Scientist: The target is a putative PIN family toxin component of a toxin-antitoxin system from Gammaproteobacteria.

Target sequence: MAIKVVVDTNVLVAGLIGGKGPNREILRRCLEGELQPCVGNALYMEYQDLLNRENIQALCKQTSVTLMEFLDGFAQVCTPVDARYLWRPNLTDEADNHVVELAIAAGATYIITNNVNDFARAELKHLGYEVITPEQILRLLRA

Starting minibinder: MLKSNANEVVQYLRITFAGMTPEERREHARELLDAFENDEKIKKAMSKEEYEEALKLIREVVKER

A model of the two together, with the target as the first chain:
């Protein structure tokens, strides 16, 4: 069984901008079945939103059509997860809640992100997943 | 998710470059530099601040050893 992961949007976008490097390698391993990415409605909509931004498209040097074709292909290898996990309104930082909710609902081992510190809040710790950078998880996979 | 008050373009470039080898960064930066300097669609696709700060970072990376 491939390791279940949640790929944060910054990894997807940076992997499409660069064409090389650890962000891109994460996407390749997902597409080739070495990692099992999970996706819910909120994360998928965030992917779409970022890839439809003209500044991001310019950085990728790709059209909206090409980027949506990539996203369709990536979604096809993802495990779709119903992330209707309800969080209480008293959570104060909403920016990454959908990523955490997806990881819990999917039973993911890792959230792969370049923004580890945003997941370091005490209320998010010890929920069954580990937050890891692309470089870090690739190091683990080589060992 | 990126920080809300930062130049989004620059933040994504830094994330992208940080993961590459020095040779990969320079090669990619040269391709971006050519596009940024010669393709008006790129300049129109972002704010003046985003464009100018991105161009500065790209030029710095091209010159790295």
């Amino acid at each position: 069984m491939a390791i279940k992961v949640v790929v944060d949007t910054n990894v997807l976008v940076a992997g499409l901008i660069g064409g090389k490097g650890p962000n891109r390698e994460i996407l390749r391993r997902c597409l080739e079945g070495e990692l099992q990415p999970c996706v819910g409605n909120a994360l998928y909509m965030e992917y779409q939103d970022l890839l439809n931004r003209e500044n991001i498209q310019a950085l990728c040097k790709q059209t909206s059509v090409t980027l949506m074709e990539f996203l369709d292909g990536f979604a096809q290898v993802c495990t779709p997860v119903d992330a209707r996990y309800l969080w209480r309104p008293n959570l104060t930082d909403e920016a990454d809640n959908h990523v955490v909710e997806l990881a819990i609902a999917a039973g993911a081992t890792y959230i792969i992100t370049n923004n580890v510190n945003d997941f370091a809040r005490a209320e998010l710790k010890h929920l069954g997943y580990e937050v890891i950078t692309p470089e870090q998880i690739l190091r683990l996979l080589r060992a | 998710m990126l920080k809300s008050n930062a130049n989004e373009v620059v933040q994504y470039l830094r994330i992208t470059f940080a993961g590459m080898t020095p040779e990969e960064r320079r090669e990619h930066a040269r391709e971006l530099l050519d596009a940024f300097e010669n393709d008006e669609k790129i300049k129109k696709a972002m704010s003046k601040e985003e464009y100018e700060e991105a161009l500065k970072l790209i030029r710095e990376v091209v010159k790295e050893r």

Colleague: All structures and binding effects here are computed by a model, not measured.

Scientist: Which direction does binding move with Ile15Thr and Thr16Lys, in the binder's first helix?

Colleague: Sharply downward, as predicted. Ile15 rests against target Ala14 and Asn114; threonine trades Ala14 for Asn10. Lys16 keeps threonine's contact with target Ile17 and adds hydrogen bonds to the target backbone, but binder Tyr12 loses Ile17. Polar groups may suit this hydrophobic patch poorly, though neither mutation is isolated.

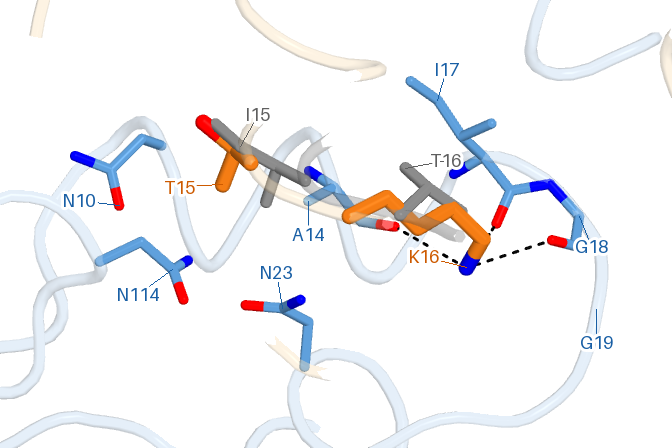
Ile15Thr and Thr16Lys near target Ala14, Ile17 and Asn114, with old side chains gray, new ones orange and target residues blue. In every panel, a dashed line is a polar contact in that particular model; the discussion ignores those that don't recur across predictions.

Scientist: Would Glu50His, in the fourth helix, be preferred over the parent?

Colleague: No, the parent is predicted to bind better. Glu50 hydrogen-bonds to target Asn55, while histidine finds no lasting partner. Binder Ala45 also loses its backbone bond to Asn55, so the glutamate probably steadies a small network.

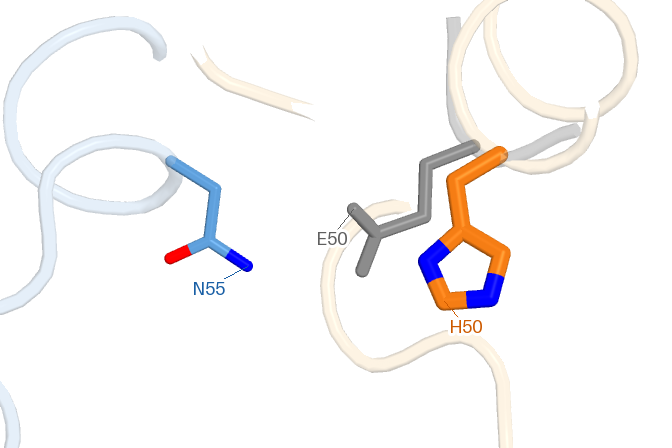
Glu50His with target Asn55.

Scientist: Would Tyr12Glu, in the first helix, mature affinity?

Colleague: No, it erodes predicted affinity severely. The tyrosine lies against target Asn10, Val13, Ile17, Leu50 and Ile56, and glutamate keeps only Val13. A smaller, charged side chain presumably cannot replace a ring on this largely hydrophobic surface.

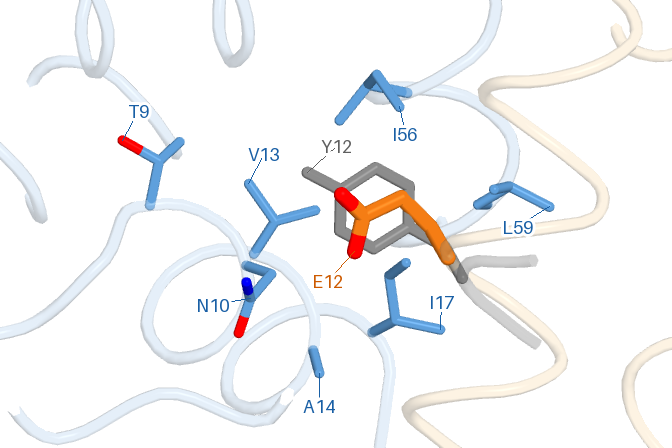
Tyr12Glu among target Asn10, Val13, Ile17 and Ile56.

Scientist: How does Ile42Val, in the third helix, look for binding?

Colleague: Promising: modelled binding improves, and this mutant becomes the parent. Valine is a methyl group smaller, yet both residues sit against target Ala58, so the contacts don't explain the gain.

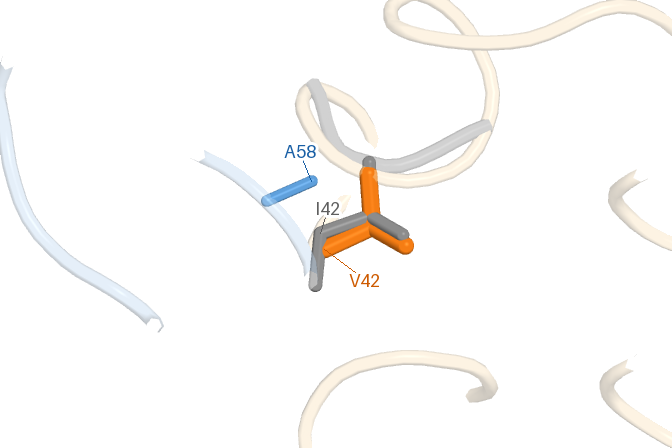
Ile42Val beside target Ala58.

Scientist: Is Tyr12Gln likely to make the binder stickier?

Colleague: No, it is predicted to be less sticky. Glutamine retains target Val13 and Ile17 but gives up Asn10, Leu50 and Ile56, and binder Ile15 loses target Ala14. Even a neutral replacement falls short, suggesting that the ring's broad surface matters.

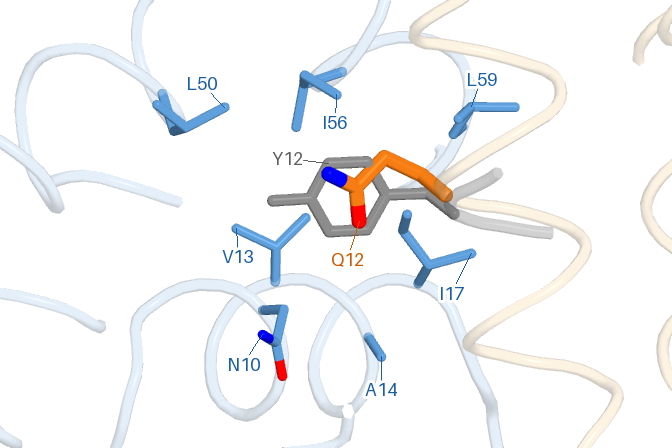
Tyr12Gln among target Val13, Ile17, Leu50 and Ile56.

Scientist: Is the mutant with Ala18Leu and Glu27Asp a better binder than the parent?

Colleague: No, they are predicted to be about on par, so the parent stays. In the loop after the first helix, Ala18 grazes target Pro22, and leucine also brushes Asn23 and Asn114. In the second helix, the shorter Asp27 loses glutamate's salt bridge to target Lys20. That bridge may be dispensable, unless the leucine compensates.

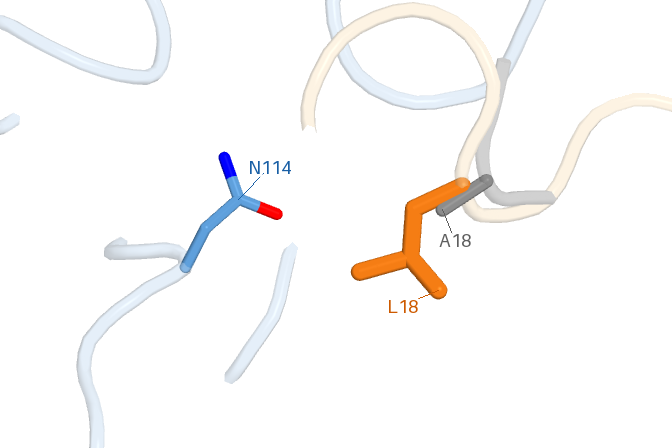
Ala18Leu near target Asn114.

Scientist: Which way does binding go with Thr16Val and Ala18Gly?

Colleague: Predicted binding stays essentially flat. Valine, shaped like threonine, keeps target Ile17 and adds Ala14, while glycine loses the faint Pro22 contact. Binder Tyr12 exchanges target Leu50 for Ala14. Threonine's hydroxyl appears inessential.

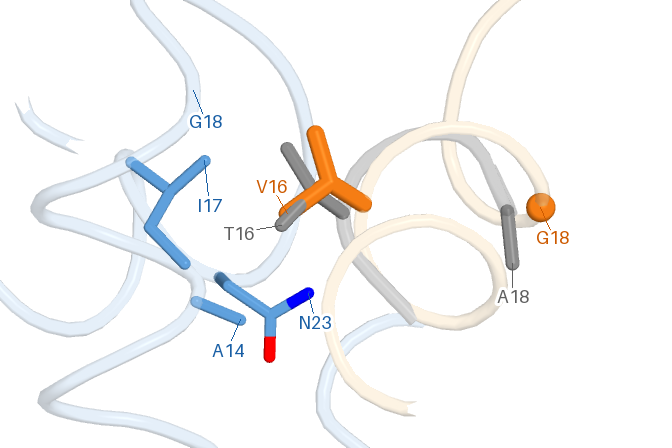
Thr16Val and Ala18Gly near target Ala14, Ile17 and Asn23.

Scientist: Would Ala18Lys be preferred over the parent?

Colleague: No, neither is predicted to bind appreciably better. Lysine skims target Pro22, as alanine does, plus Asn114 and Glu135, without forming a salt bridge. This position seems too peripheral to contribute much.

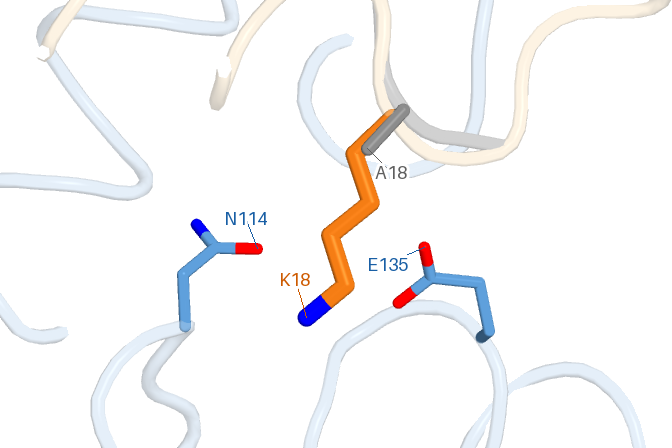
Ala18Lys near target Asn114 and Glu135.

Scientist: Would Leu32Arg with Ala35Glu, both in the second helix, mature affinity?

Colleague: No, computed affinity declines. Both original residues lightly touch target Lys61, and Leu32 also grazes Leu59. Glu35 gains a salt bridge to Lys61, but Arg32 puts a positive charge beside that same lysine, and binder His28 loses its hydrogen bond to the target Ile17 backbone. Repulsion may outweigh the bridge, though the mutations aren't separated.

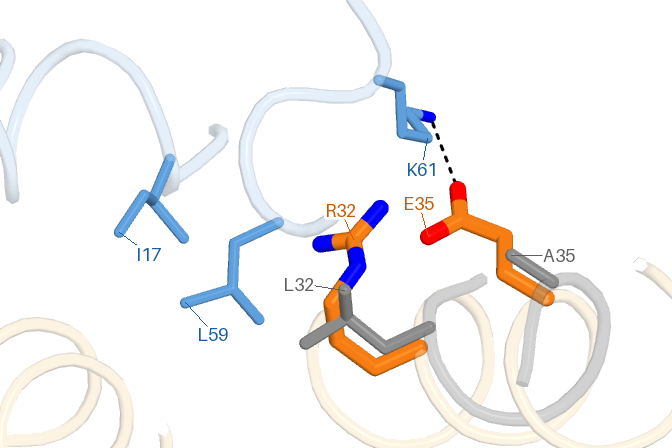
Leu32Arg and Ala35Glu near target Leu59 and Lys61.

Scientist: How does Glu8Trp, in the first helix, look?

Colleague: Very poor; predicted binding deteriorates greatly. Glu8 forms a salt bridge with target Arg53, hydrogen-bonds to Asn55 and leans on Ile56. Tryptophan merely brushes Arg53, and its bulk evidently cannot substitute for a well-placed carboxylate.

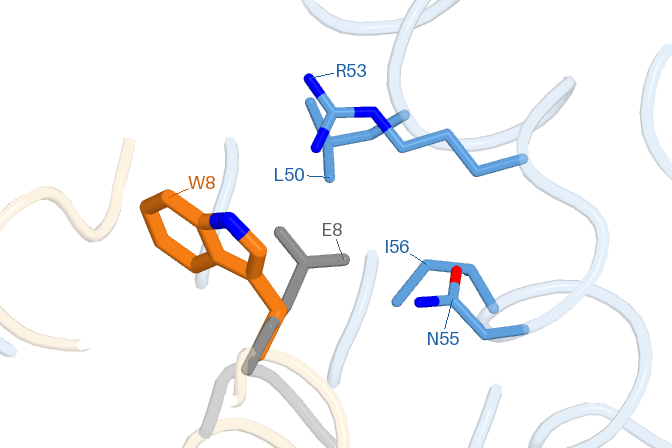
Glu8Trp near target Arg53, Asn55 and Ile56.

Scientist: Are Glu24Pro and Ala54Gly likely to make the binder stickier?

Colleague: Yes, the prediction is stickier, and both join Val42 in the new parent. Early in the second helix, proline only grazes target Lys20, which glutamate rests against. Binder position 54, in the fourth helix, has no lasting target contact either way. Binder Met20 and His28 now meet target Gly19, perhaps reflecting a closer fit against that loop, but neither mutation can be credited alone.

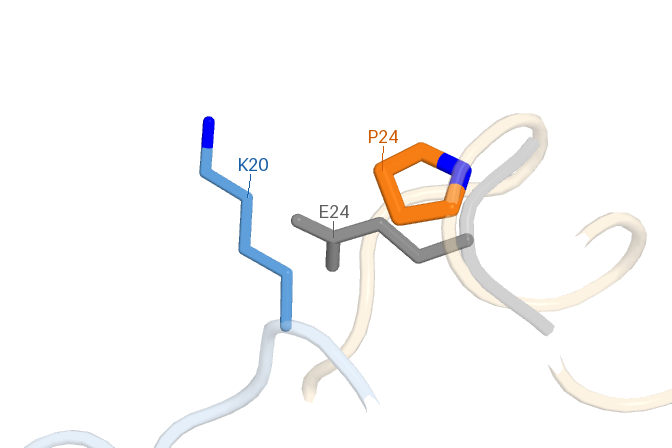
Glu24Pro beside target Lys20.

Scientist: Does the mutant with Leu13Ala and Ala18Asp bind better than this parent?

Colleague: No, it is a poorer binder in the model. Leu13, in the first helix, contacts target Leu59, which alanine fails to reach. Asp18 brushes target Asn114 instead of Pro22. The binder shifts, with its Tyr12 losing target Asn10 and Ile56. I suspect the missing leucine, since position 18 has tolerated other substitutions.

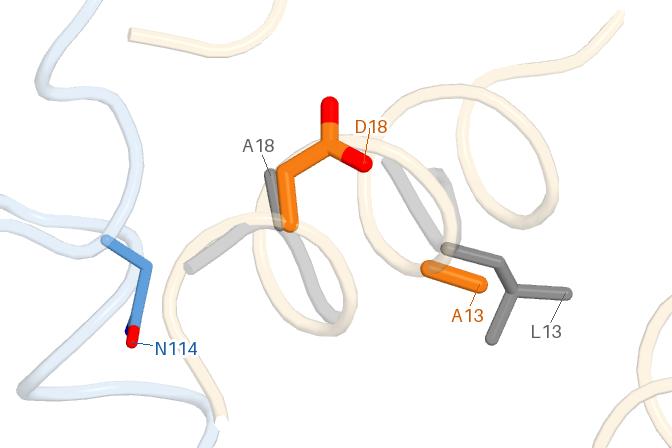
Leu13Ala and Ala18Asp with target Asn114, the old binder overlaid on the new pose.

Scientist: Which direction does binding move with Leu13Ile?

Colleague: Downward, according to the prediction. Isoleucine also loses target Leu59, and the binder again shifts, its Tyr12 leaving target Asn10 and Ile56. Since isoleucine is equally large but branches nearer the backbone, leucine's shape seems to matter.

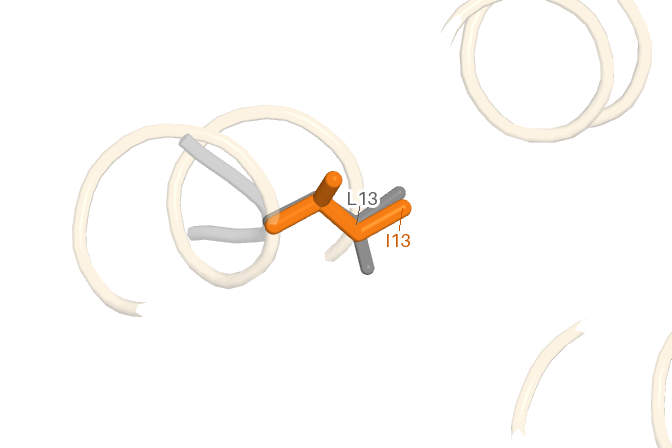
Leu13Ile, with the old binder overlaid on the new pose and no target residue close enough to draw.

Scientist: Would Ala18Ser with Met46Asn be preferred over the parent?

Colleague: No, the parent is predicted to bind far better. Serine grazes target Pro22 just as alanine does. Met46, in the loop after the third helix, lightly touches target Asn55 and Ala58; asparagine keeps only Asn55. Binder Ala45 and Glu50 both lose their hydrogen bonds to Asn55. Methionine may hold that region in shape, though its mutation isn't isolated.

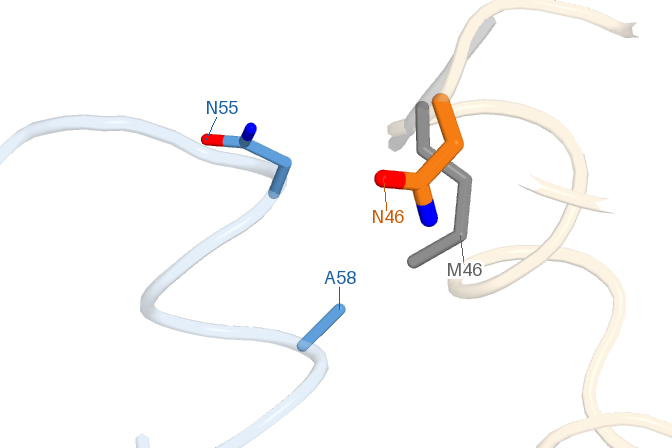
Met46Asn near target Asn55 and Ala58.

Scientist: Would Phe36Tyr, in the second helix, count as affinity-maturing?

Colleague: No, it lowers predicted affinity. Either ring sits against target Leu59, and binder Met1 even gains a backbone hydrogen bond to target Asp96. The contacts don't explain the loss, although a hydroxyl could be costly in hydrophobic surroundings.

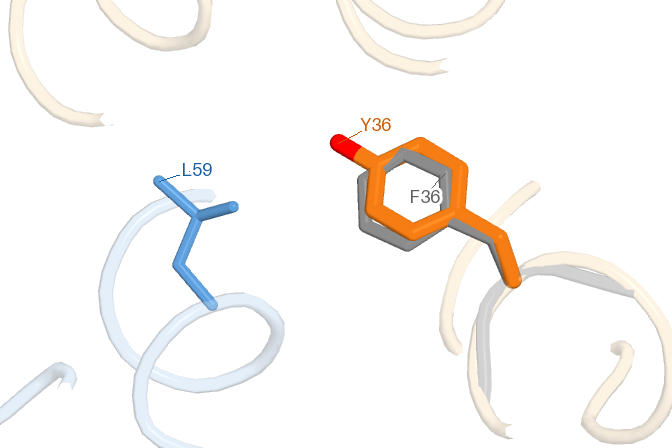
Phe36Tyr beside target Leu59.

Scientist: How do Glu8Asp and Ala18Pro look together?

Colleague: Poor; modelled binding deteriorates. Aspartate keeps the charge but loses target Arg53, Asn55 and Ile56, and proline loses the light touch on target Pro22. The binder shifts, and its Leu13 leaves target Leu59. Aspartate is probably too short, though proline may also distort the loop.

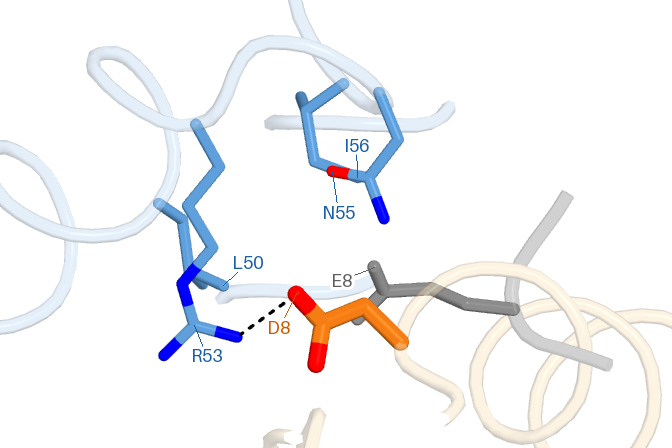
Glu8Asp near target Arg53, Asn55 and Ile56.

Scientist: Is Thr16Glu likely to make the binder stickier?

Colleague: No, it is expected to be much less sticky. Glutamate keeps target Ile17 and adds a hydrogen bond to the target Gly19 backbone. However, binder Ile15 loses target Ala14 and its backbone bond to Asn23, while binder His28 loses its bond to Ile17. Alongside the lysine and valine mutants, this suggests that position 16 needs a compact, uncharged residue.

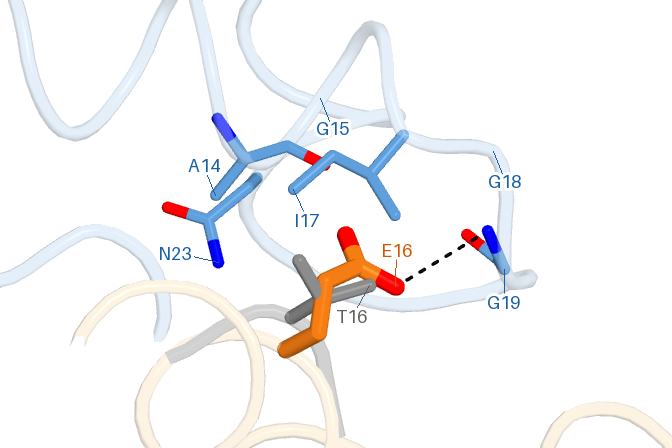
Thr16Glu near target Ala14, Ile17, Gly19 and Asn23.

Scientist: Which design comes out best overall?

Colleague: The one carrying Ile42Val, Glu24Pro and Ala54Gly. It is predicted to bind better than the starting design, with a confidently modelled interface.

Final sequence: MLKSNANEVVQYLRITFAGMTPEPRREHARELLDAFENDEKVKKAMSKEEYEEGLKLIREVVKER

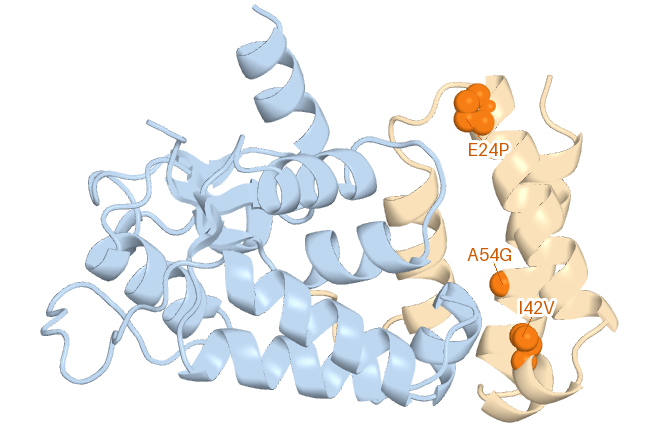
The whole final complex, with the target pale blue, the binder pale orange and side chains that differ from the start as orange spheres.

Scientist: What does this target want from a binder?

Colleague: The predictions favor a closely fitted first helix: aromatic Tyr12 across target Val13, Ile17, Leu50 and Ile56, Leu13 against target Leu59, and a small, uncharged residue at 16 beside target Ile17. Phenylalanine is favored over tyrosine at binder position 36, and valine over isoleucine at 42.

They also favor full-length Glu8 reaching target Arg53 and Asn55, and Glu50 and the Ala45 backbone bonding to that same asparagine, probably supported by binder Met46. Binder Pro24 and Gly54 are favored as a pair, while position 18 accepts several side chains without gain.

They argue against polar replacements for binder Tyr12, long charged residues at 16, reshaping Leu13 and, less certainly, positive charge beside target Lys61. A new hydrogen bond or salt bridge is no assurance of better predicted binding when neighboring contacts are lost.